# Fitting a minibinder to Staphylococcus vraC

The starting design was a 63-residue minibinder that lay against its target, the Staphylococcus protein vraC, using a helix, a strand and the loops beside them. None of the binders described here was made or tested; their structures and binding outcomes are all computed predictions.

Target sequence: MPHYSNVGHTETRHIKVDQTTLHTYQALFDMSLSQEIPLLFFARYWRDFTIFQPFVGAEVMLVDTTLKYVTPLYCDESIKATLTFKSAKQIKNFEQFRFELVLNDSNVIQQTFVRRDS

Starting binder sequence: MRIRRVKFPDPFLDDDNAGLAAAAKAFLEESGLSGPYTFRARPLSIDPDFPSNAEQEWEIKLQ

A model of the two together, with the target as the first chain:
Amino acid sequence: MPHYSNVGHTETRHIKVDQTTLHTYQALFDMSLSQEIPLLFFARYWRDFTIFQPFVGAEVMLVDTTLKYVTPLYCDESIKATLTFKSAKQIKNFEQFRFELVLNDSNVIQQTFVRRDS
Amino acid sequence: MRIRRVKFPDPFLDDDNAGLAAAAKAFLEESGLSGPYTFRARPLSIDPDFPSNAEQEWEIKLQ
């Protein structure tokens, strides 16, 4: 599989979340309006990373989400976001893919996806 | 460590992870945690032959 060659690769982007975008998200989910960004908000950015592009539009299922919250992240600040393609492996009839996003070298979001073999 | 079971659709193909975000928000608010934490969520079963928008039961953990 050509996309397996990216396992172990990292990609860093800098993200700034403006207050209006954050407050729209917070209102959608009945959260208190705050300058602090809920950690899972950053899951929306997988699609911006080159190493994630092979999975955009694919029929994949989310099978694990892990968040490690260490320090707050705030809107209107430049946030360093480092995505790593952690692993890809065959499990029976499925391919499993794991990605990890580290924010400001502290907070971590890890998501694991599966896709049926074709 | 606190554990809860919730039902929501598979949120990955949803732009905002809506079910997961709502579950995480509710669980964190009820927990009263103010410092570092670890949150984990996974579905209890997956039917890979019949993907669906139907709600699935998920296990969520907070520590």
């Amino acid at each position: 599989m050509p996309h397996y060659s990216n396992v172990g690769h990292t990609e860093t982007r800098h993200i700034k979340v403006d207050q209006t975008t954050l407050h729209t998200y917070q209102a959608l989910f009945d959260m208190s309006l705050s300058q602090e960004i809920p950690l899972l908000f950053f899951a929306r950015y997988w699609r911006d990373f080159t190493i994630f592009q092979p999975f955009v539009g694919a029929e994949v299922m989310l099978v694990d989400t892990t968040l490690k919250y260490v320090t707050p992240l705030y809107c209107d600040e430049s946030i360093k976001a480092t995505l790593t393609f952690k692993s890809a492996k065959q499990i029976k009839n499925f391919e499993q893919f794991r990605f990890e996003l580290v924010l400001n070298d502290s907070n971590v979001i890890q998501q694991t996806f599966v896709r049926r073999d074709s | 460590m606190r554990i809860r079971r919730v039902k929501f659709p598979d949120p990955f193909l949803d732009d905002d992870n809506a079910g997961l975000a709502a579950a995480a928000k509710a669980f964190l608010e009820e927990s009263g945690l103010s410092g570092p934490y670890t949150f984990r969520a996974r579905p209890l079963s997956i039917d890979p032959d019949f993907p669906s928008n139907a709600e699935q039961e998920w296990e969520i953990k907070l520590q």

The binder's second strand paired with a target strand, with Tyr37, Phe39 and Ala41 making backbone hydrogen bonds to vraC's Tyr69, Leu67 and Thr65, respectively. Its first helix rested on a surface that included vraC's Phe29 and Leu40. The loop before that helix touched the target's Val60 and Leu62, while the loop after the second strand reached the target's Phe94 and Arg116. Throughout, residues belong to the binder unless identified as the target's.

## The paired strand and the helix beside it

Round 1 combined Tyr37→Thr with Pro51→Glu. Tyr37 packed against the target's Tyr69 as well as bonding to its backbone, while Pro51 had no lasting contact. With these mutations introduced, what we saw was looser predicted binding than in the starting design.

Thr37 kept the backbone bond but lost the packing, and Glu51 found no stable partner. Nearby, Phe50 gained contact with vraC's Met61, and Pro48 left vraC's Phe94. Threonine probably could not replace a broad aromatic ring, though either mutation may have contributed.

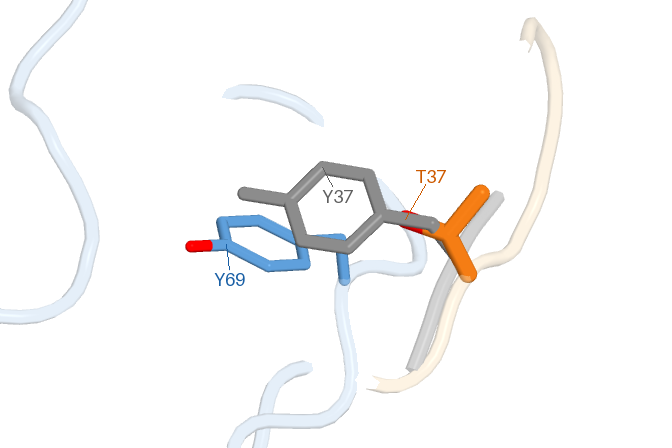
Tyr37→Thr beside the target's Tyr69, with the old side chain in gray, the new one in orange and target residues in blue. Each close-up shows one of several predicted models, with close polar atoms joined by dashes; a bond that most other predictions lack is treated as absent in the text.

Round 2 returned to the starting design, where Leu20 sat against the target's Leu40 and Thr65, and Ala21 against its Phe29. Consider Leu20→Met with Ala21→Lys, which greatly worsened predicted binding. The variant could not be placed reliably, so its contacts were unknown. A long, charged lysine may fit poorly where a methyl group met an aromatic ring, but methionine also changed the shape of the helix face.

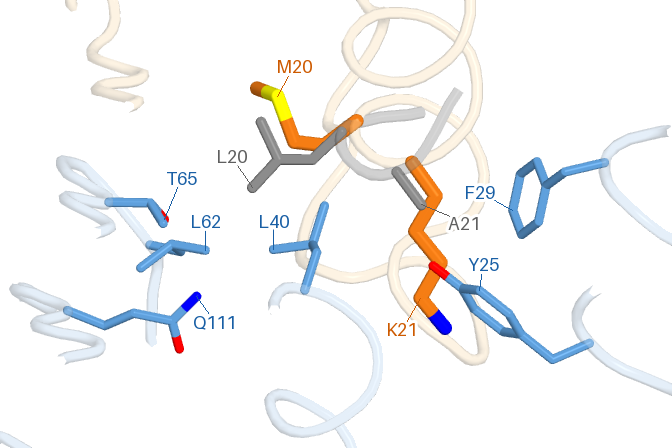
Leu20→Met and Ala21→Lys among target residues including Phe29, Leu40 and Thr65.

Round 3 paired Ala18→Leu with Ala41→Asp. Ala18, in the helix, touched the target's Phe29, and Ala41, in the strand, bonded to the backbone of its Thr65. Against vraC, this variant was predicted to be a far worse binder than the starting design. No dependable bound arrangement emerged. Both sites may have had little spare room, and aspartate also brought a charge and a weak preference for strands.

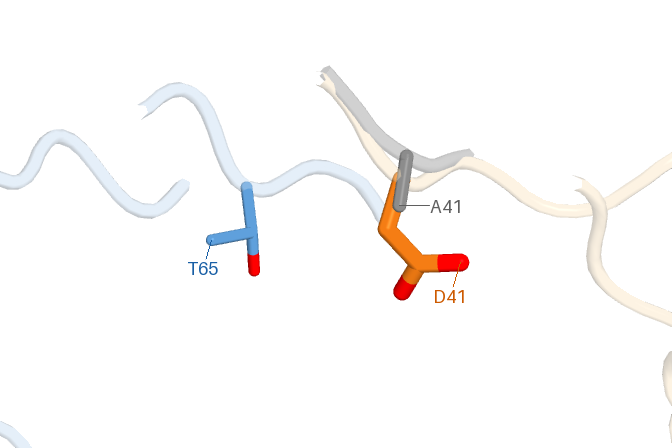
Ala41→Asp next to the target's Thr65.

Round 4 made a single mutation, Leu20→Asp, replacing the side chain that met the target's Leu40 and Thr65. Next to the starting design, the variant was predicted to bind far worse, and its position on vraC was uncertain. Here the loss could be assigned to one site. Aspartate is shorter than leucine and costly to pull out of water, so it was probably a poor match for this largely nonpolar patch.

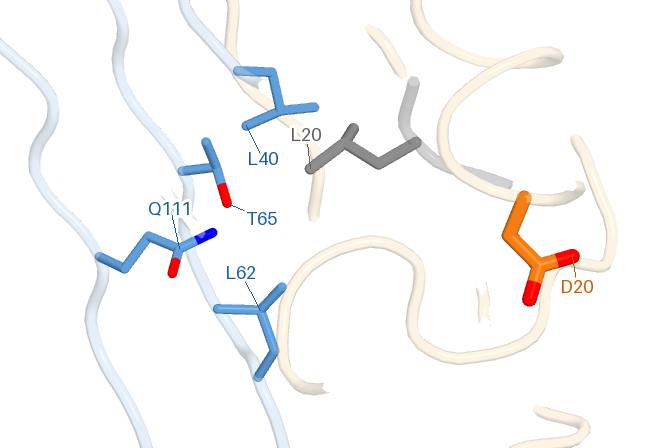
Leu20→Asp, overlaid on the earlier design's pose, with the target's Leu40, Leu62, Thr65 and Gln111.

Round 5 brought Tyr37→Ile and Thr38→Leu. Tyr37 lay against the target's Tyr69, whereas Thr38 only grazed its Thr66, Leu67 and Lys68. When both went in, the prediction was for much looser binding than the starting design's, with no trustworthy placement. Both new residues were hydrophobic, which suggests that greasiness alone was not enough along this strand and that shape mattered too.

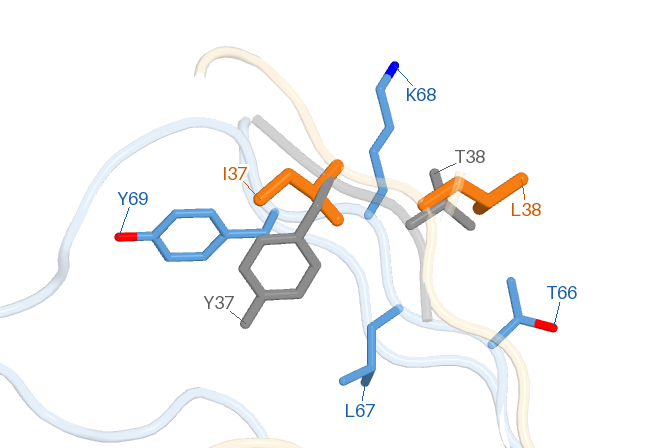
Tyr37→Ile and Thr38→Leu alongside the target's Thr66, Leu67, Lys68 and Tyr69.

Round 6 involved Asp15, which had no regular target partner, and Phe39, which met vraC's Leu67 through both packing and a backbone bond. Take Asp15→Ala with Phe39→Tyr, which sharply weakened modelled binding relative to the starting design.

Ala15 stayed clear of the target, while Tyr39 kept the old contacts and also reached vraC's Leu40. The contacts therefore did not explain the loss. One possibility is that tyrosine's hydroxyl was stranded in nonpolar surroundings, although its effect was not separated from the removal of Asp15's charge.

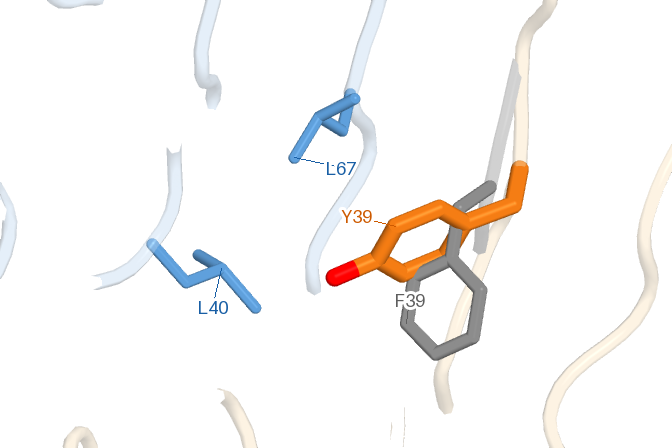
Phe39→Tyr with the target's Leu40 and Leu67.

## Around the target's Val60 and Met61

Round 7 tried Leu13→Met at the start of the helix, where leucine touched the target's Val60. As a partner for vraC, the variant was predicted to be about as good as the starting design, which remained the best design so far. Met13 held no consistent contact, so the packing it replaced seemed dispensable at this stage. Methionine also shares leucine's liking for helices.

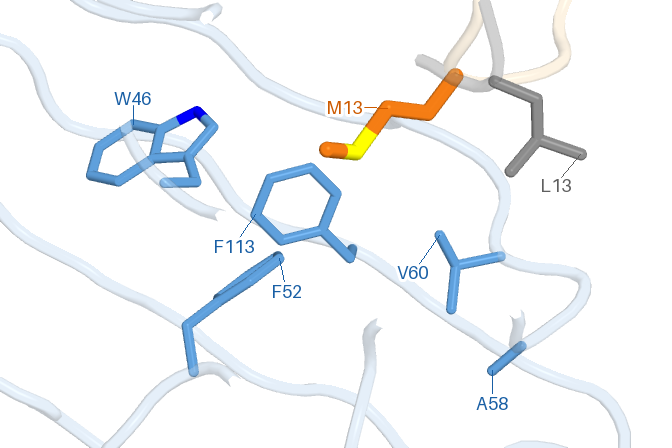
Leu13→Met near the target's Trp46, Phe52, Ala58, Val60 and Phe113.

Round 8 changed two loops through Phe12→Asp and Pro48→Leu. Phe12 had rested on the target's Val60, and Pro48 on its Phe94. Compared with the starting design, the variant bound better in the prediction and became the best design so far, carrying both mutations forward.

Asp12 made no lasting contact. Leu48 packed against vraC's Met61 and Phe94 and formed a backbone hydrogen bond to its Arg116. Leucine reaches farther than proline and frees the backbone from proline's ring, which could explain the gain, though the two mutations were never tried apart.

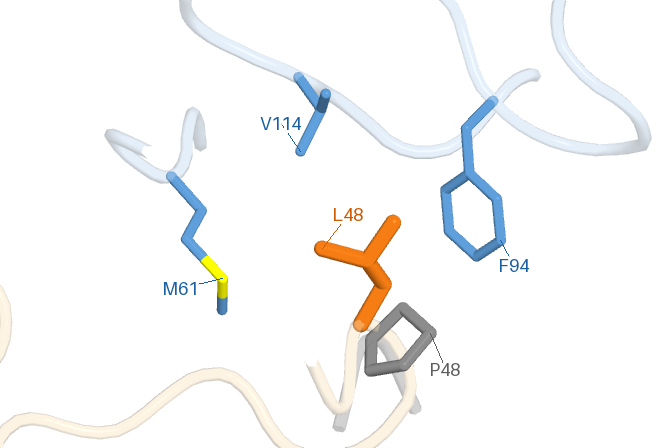
Pro48→Leu beside the target's Met61, Phe94 and Val114.

## Along the strand pairing

Round 9 introduced Arg40→Tyr and Ala41→Gly. Arg40 formed a salt bridge with the target's Asp64, and Ala41 paired with its Thr65. With these in place, we saw far looser predicted binding than in the best design so far, and no convincing bound structure. Tyrosine cannot supply arginine's positive charge, and flexible glycine tends to destabilize strands, so either could have undermined the pairing.

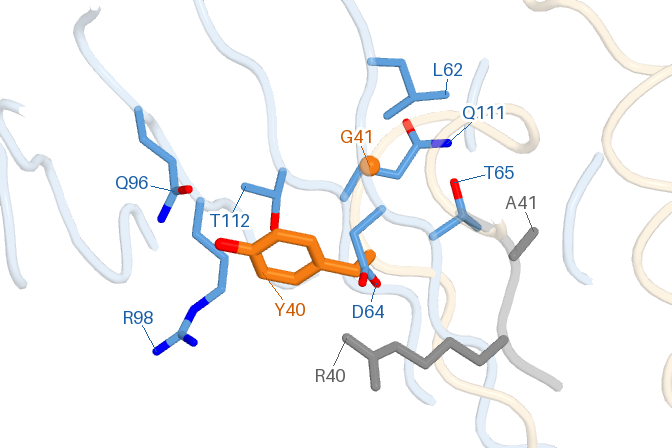
Arg40→Tyr and Ala41→Gly, superimposed on the earlier design's pose, with target residues including Asp64 and Thr65.

Round 10 concerned Tyr37 and Phe39, which packed against and bonded to the target's Tyr69 and Leu67, respectively. Consider Tyr37→Arg with Phe39→Asn, which left computed binding far below that of the best design so far. How the variant would sit was unresolved. Both replacements could in principle still make backbone bonds, so the likely problem was exchanging aromatic packing surfaces for polar groups.

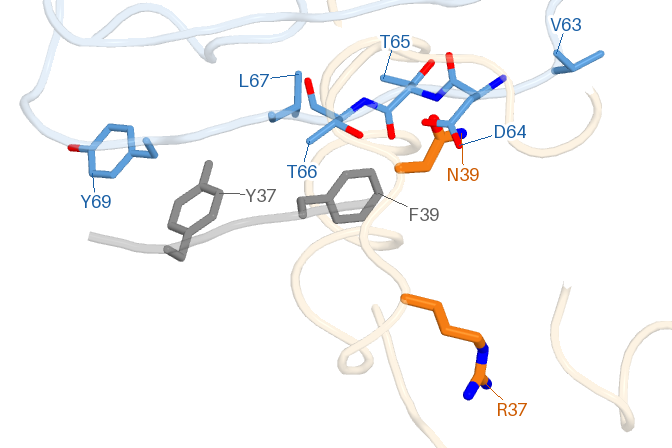
Tyr37→Arg and Phe39→Asn, placed on the earlier design's pose, opposite target residues including Thr65, Leu67 and Tyr69.

## The flanking loops

Round 11 made Pro51→Ala, at a residue that now just brushed the target's Met61. Toward vraC, the variant was expected to be about as good a binder as the best design so far, and it was not kept. Ala51 had no persistent contact, and Phe50 took over from Leu48 in packing against vraC's Met61. The loop apparently could rearrange at little cost.

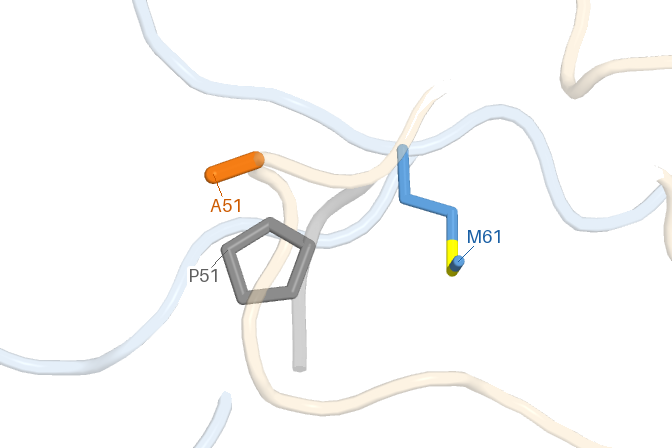
Pro51→Ala near the target's Met61.

Round 12 combined Pro11→Gly with Ser52→Arg. Pro11 leaned on the target's Leu62, while Ser52 had no settled partner. Beside the best design so far, this variant was predicted to bind better, and both mutations were kept.

Neither new residue held a steady contact with the target. Elsewhere, Leu13, Asn17 and Arg42 gained packing against vraC's Leu62, Ala43 and Asp64, respectively, while Leu20 lost touch with vraC's Leu40. The benefit may have been indirect, with the altered loops letting the helix and strand settle differently.

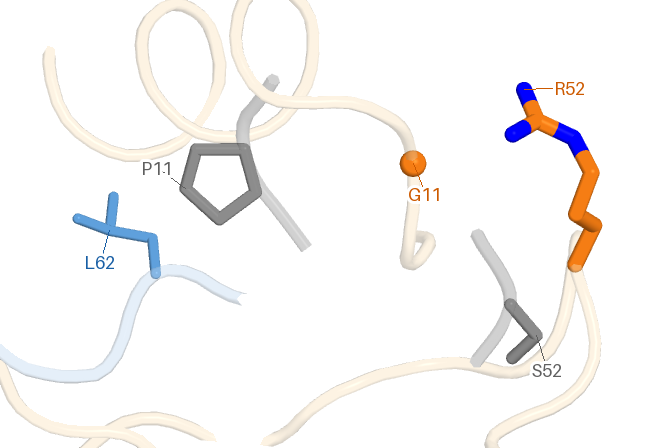
Pro11→Gly and Ser52→Arg, shown with the target's Leu62.

Round 13 tried Asp10→Phe and Ala24→Leu, at positions that had no regular target contact at this point. Once they were introduced, predicted binding held about steady, and the best design so far stayed unchanged. Phe10 lay against vraC's Met61, and Leu24 skimmed its Leu67. Extra hydrophobic contact at these margins seemed to bring no net benefit.

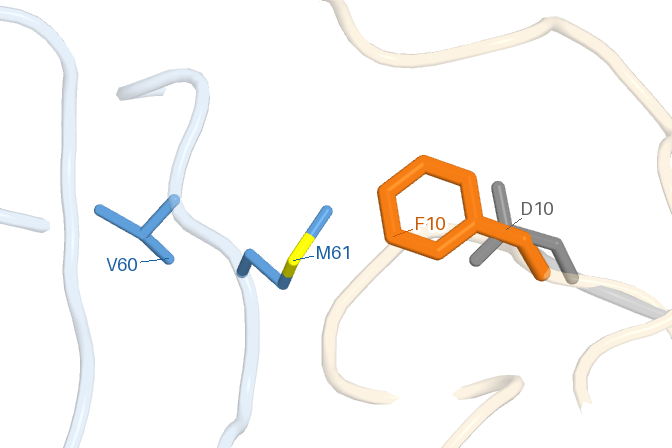
Asp10→Phe beside the target's Val60 and Met61.

## The ends of the helix

Round 14 revisited Leu13, now nestled against the target's Leu62 and Phe113. Take Leu13→Val, which worsened predicted binding relative to the best design so far and was dropped.

Val13 made no sustained contact. The packing of Asn17 on vraC's Ala43 and of Arg42 on its Asp64 also disappeared, although Leu20 regained the target's Leu40. Methionine had lost contact here without a penalty in the starting design, so either the site had become more important or valine's short, branched shape suited the helix less well.

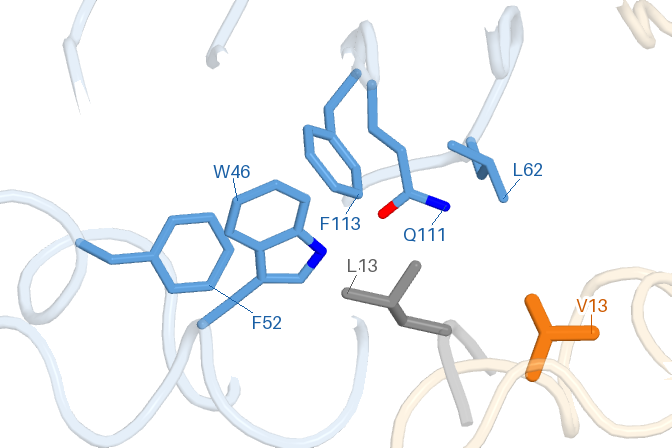
Leu13→Val among the target's Trp46, Phe52, Leu62, Gln111 and Phe113.

Round 15 made Asp16→Ala. Asp16 had originally formed a salt bridge with the target's Arg44, but by now it only grazed the target's Leu62. For vraC, the variant was a better predicted binder than the best design so far, and took its place.

Ala16 packed against vraC's Leu62, Leu13 regained the target's Val60, and Phe50 picked up the target's Glu59 and Val60. Alanine probably helped by removing a charge from beside a nonpolar side chain and by favoring the helix.

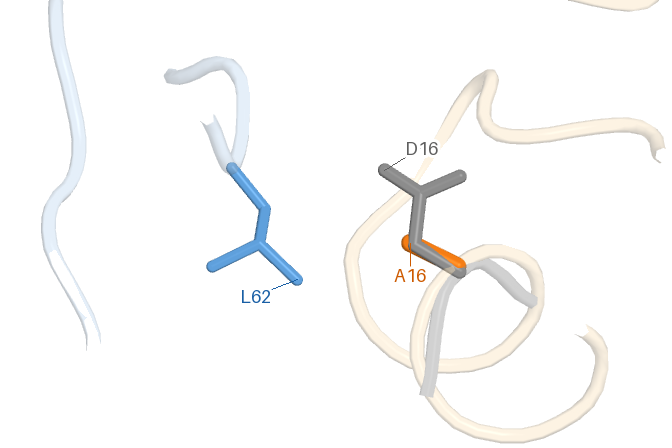
Asp16→Ala next to the target's Leu62.

Round 16 paired Lys25→Glu with Gly35→Asn. Lys25 hydrogen-bonded to the backbone of the target's Asp30 and lay along its Met31, while Gly35, in a loop, lightly touched its Tyr69. Next to the best design so far, the variant was predicted to bind worse and was set aside.

Glu25 touched vraC's Met31 and Pro38 but lacked the hydrogen bond. Asn35 bonded to the target's Glu36 and packed against its Tyr69 and Pro72. Along the helix, Ala21 traded vraC's Phe29 for its Leu40, and Leu13 and Leu20 lost the target's Val60 and Thr65, respectively. The new contacts may have come at the price of shifting the helix.

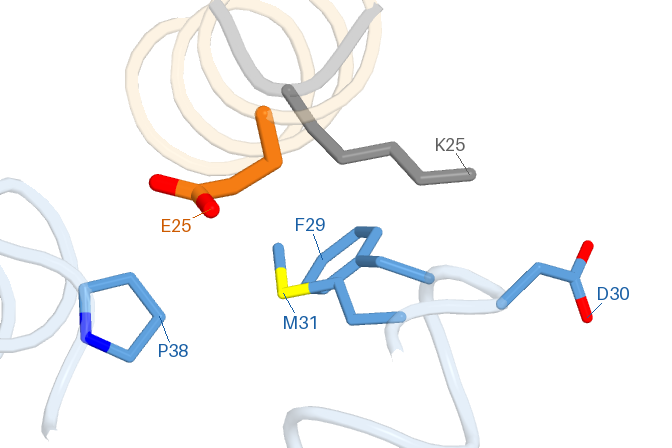
Lys25→Glu with the target's Phe29, Asp30, Met31 and Pro38.

## The whole interface

The best design overall came from round 15 and carried Pro11→Gly, Phe12→Asp, Asp16→Ala, Pro48→Leu and Ser52→Arg. It was predicted to bind far better than the starting design, with a confidently modelled interface.

Final binder sequence: MRIRRVKFPDGDLDDANAGLAAAAKAFLEESGLSGPYTFRARPLSIDLDFPRNAEQEWEIKLQ

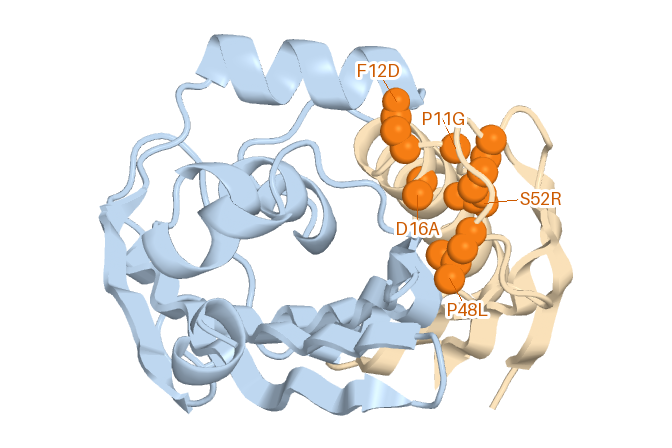
The final complex, with vraC in pale blue, the binder in pale orange and the side chains that differ from the start as orange spheres.

The predictions favor a binder that pairs a strand with the target's Thr65, Leu67 and Tyr69. That strand did best with aromatic Tyr37 and Phe39, a positive Arg40 facing vraC's Asp64, and a small Ala41. Every variant that altered it fared worse, although each carried two mutations, so the evidence is firmer for the strand than for any one residue.

On the helix, they favor leucine at positions 13 and 20, alanine at 16 against vraC's Leu62, small side chains at 18 and 21 over its Phe29, and a hydrogen bond donor such as Lys25 near its Asp30. The loops offered more freedom, and the preferred combination included Gly11 and a hydrophobic Leu48 against the target's Phe94.

The clearest things to avoid are aspartate at position 20, aspartate at 16 once it lacks a salt bridge, and valine at 13. The paired mutations also argue against stripping the strand of its aromatic rings, crowding the interface alanines, or gaining contacts at the rim while the helix loses its own.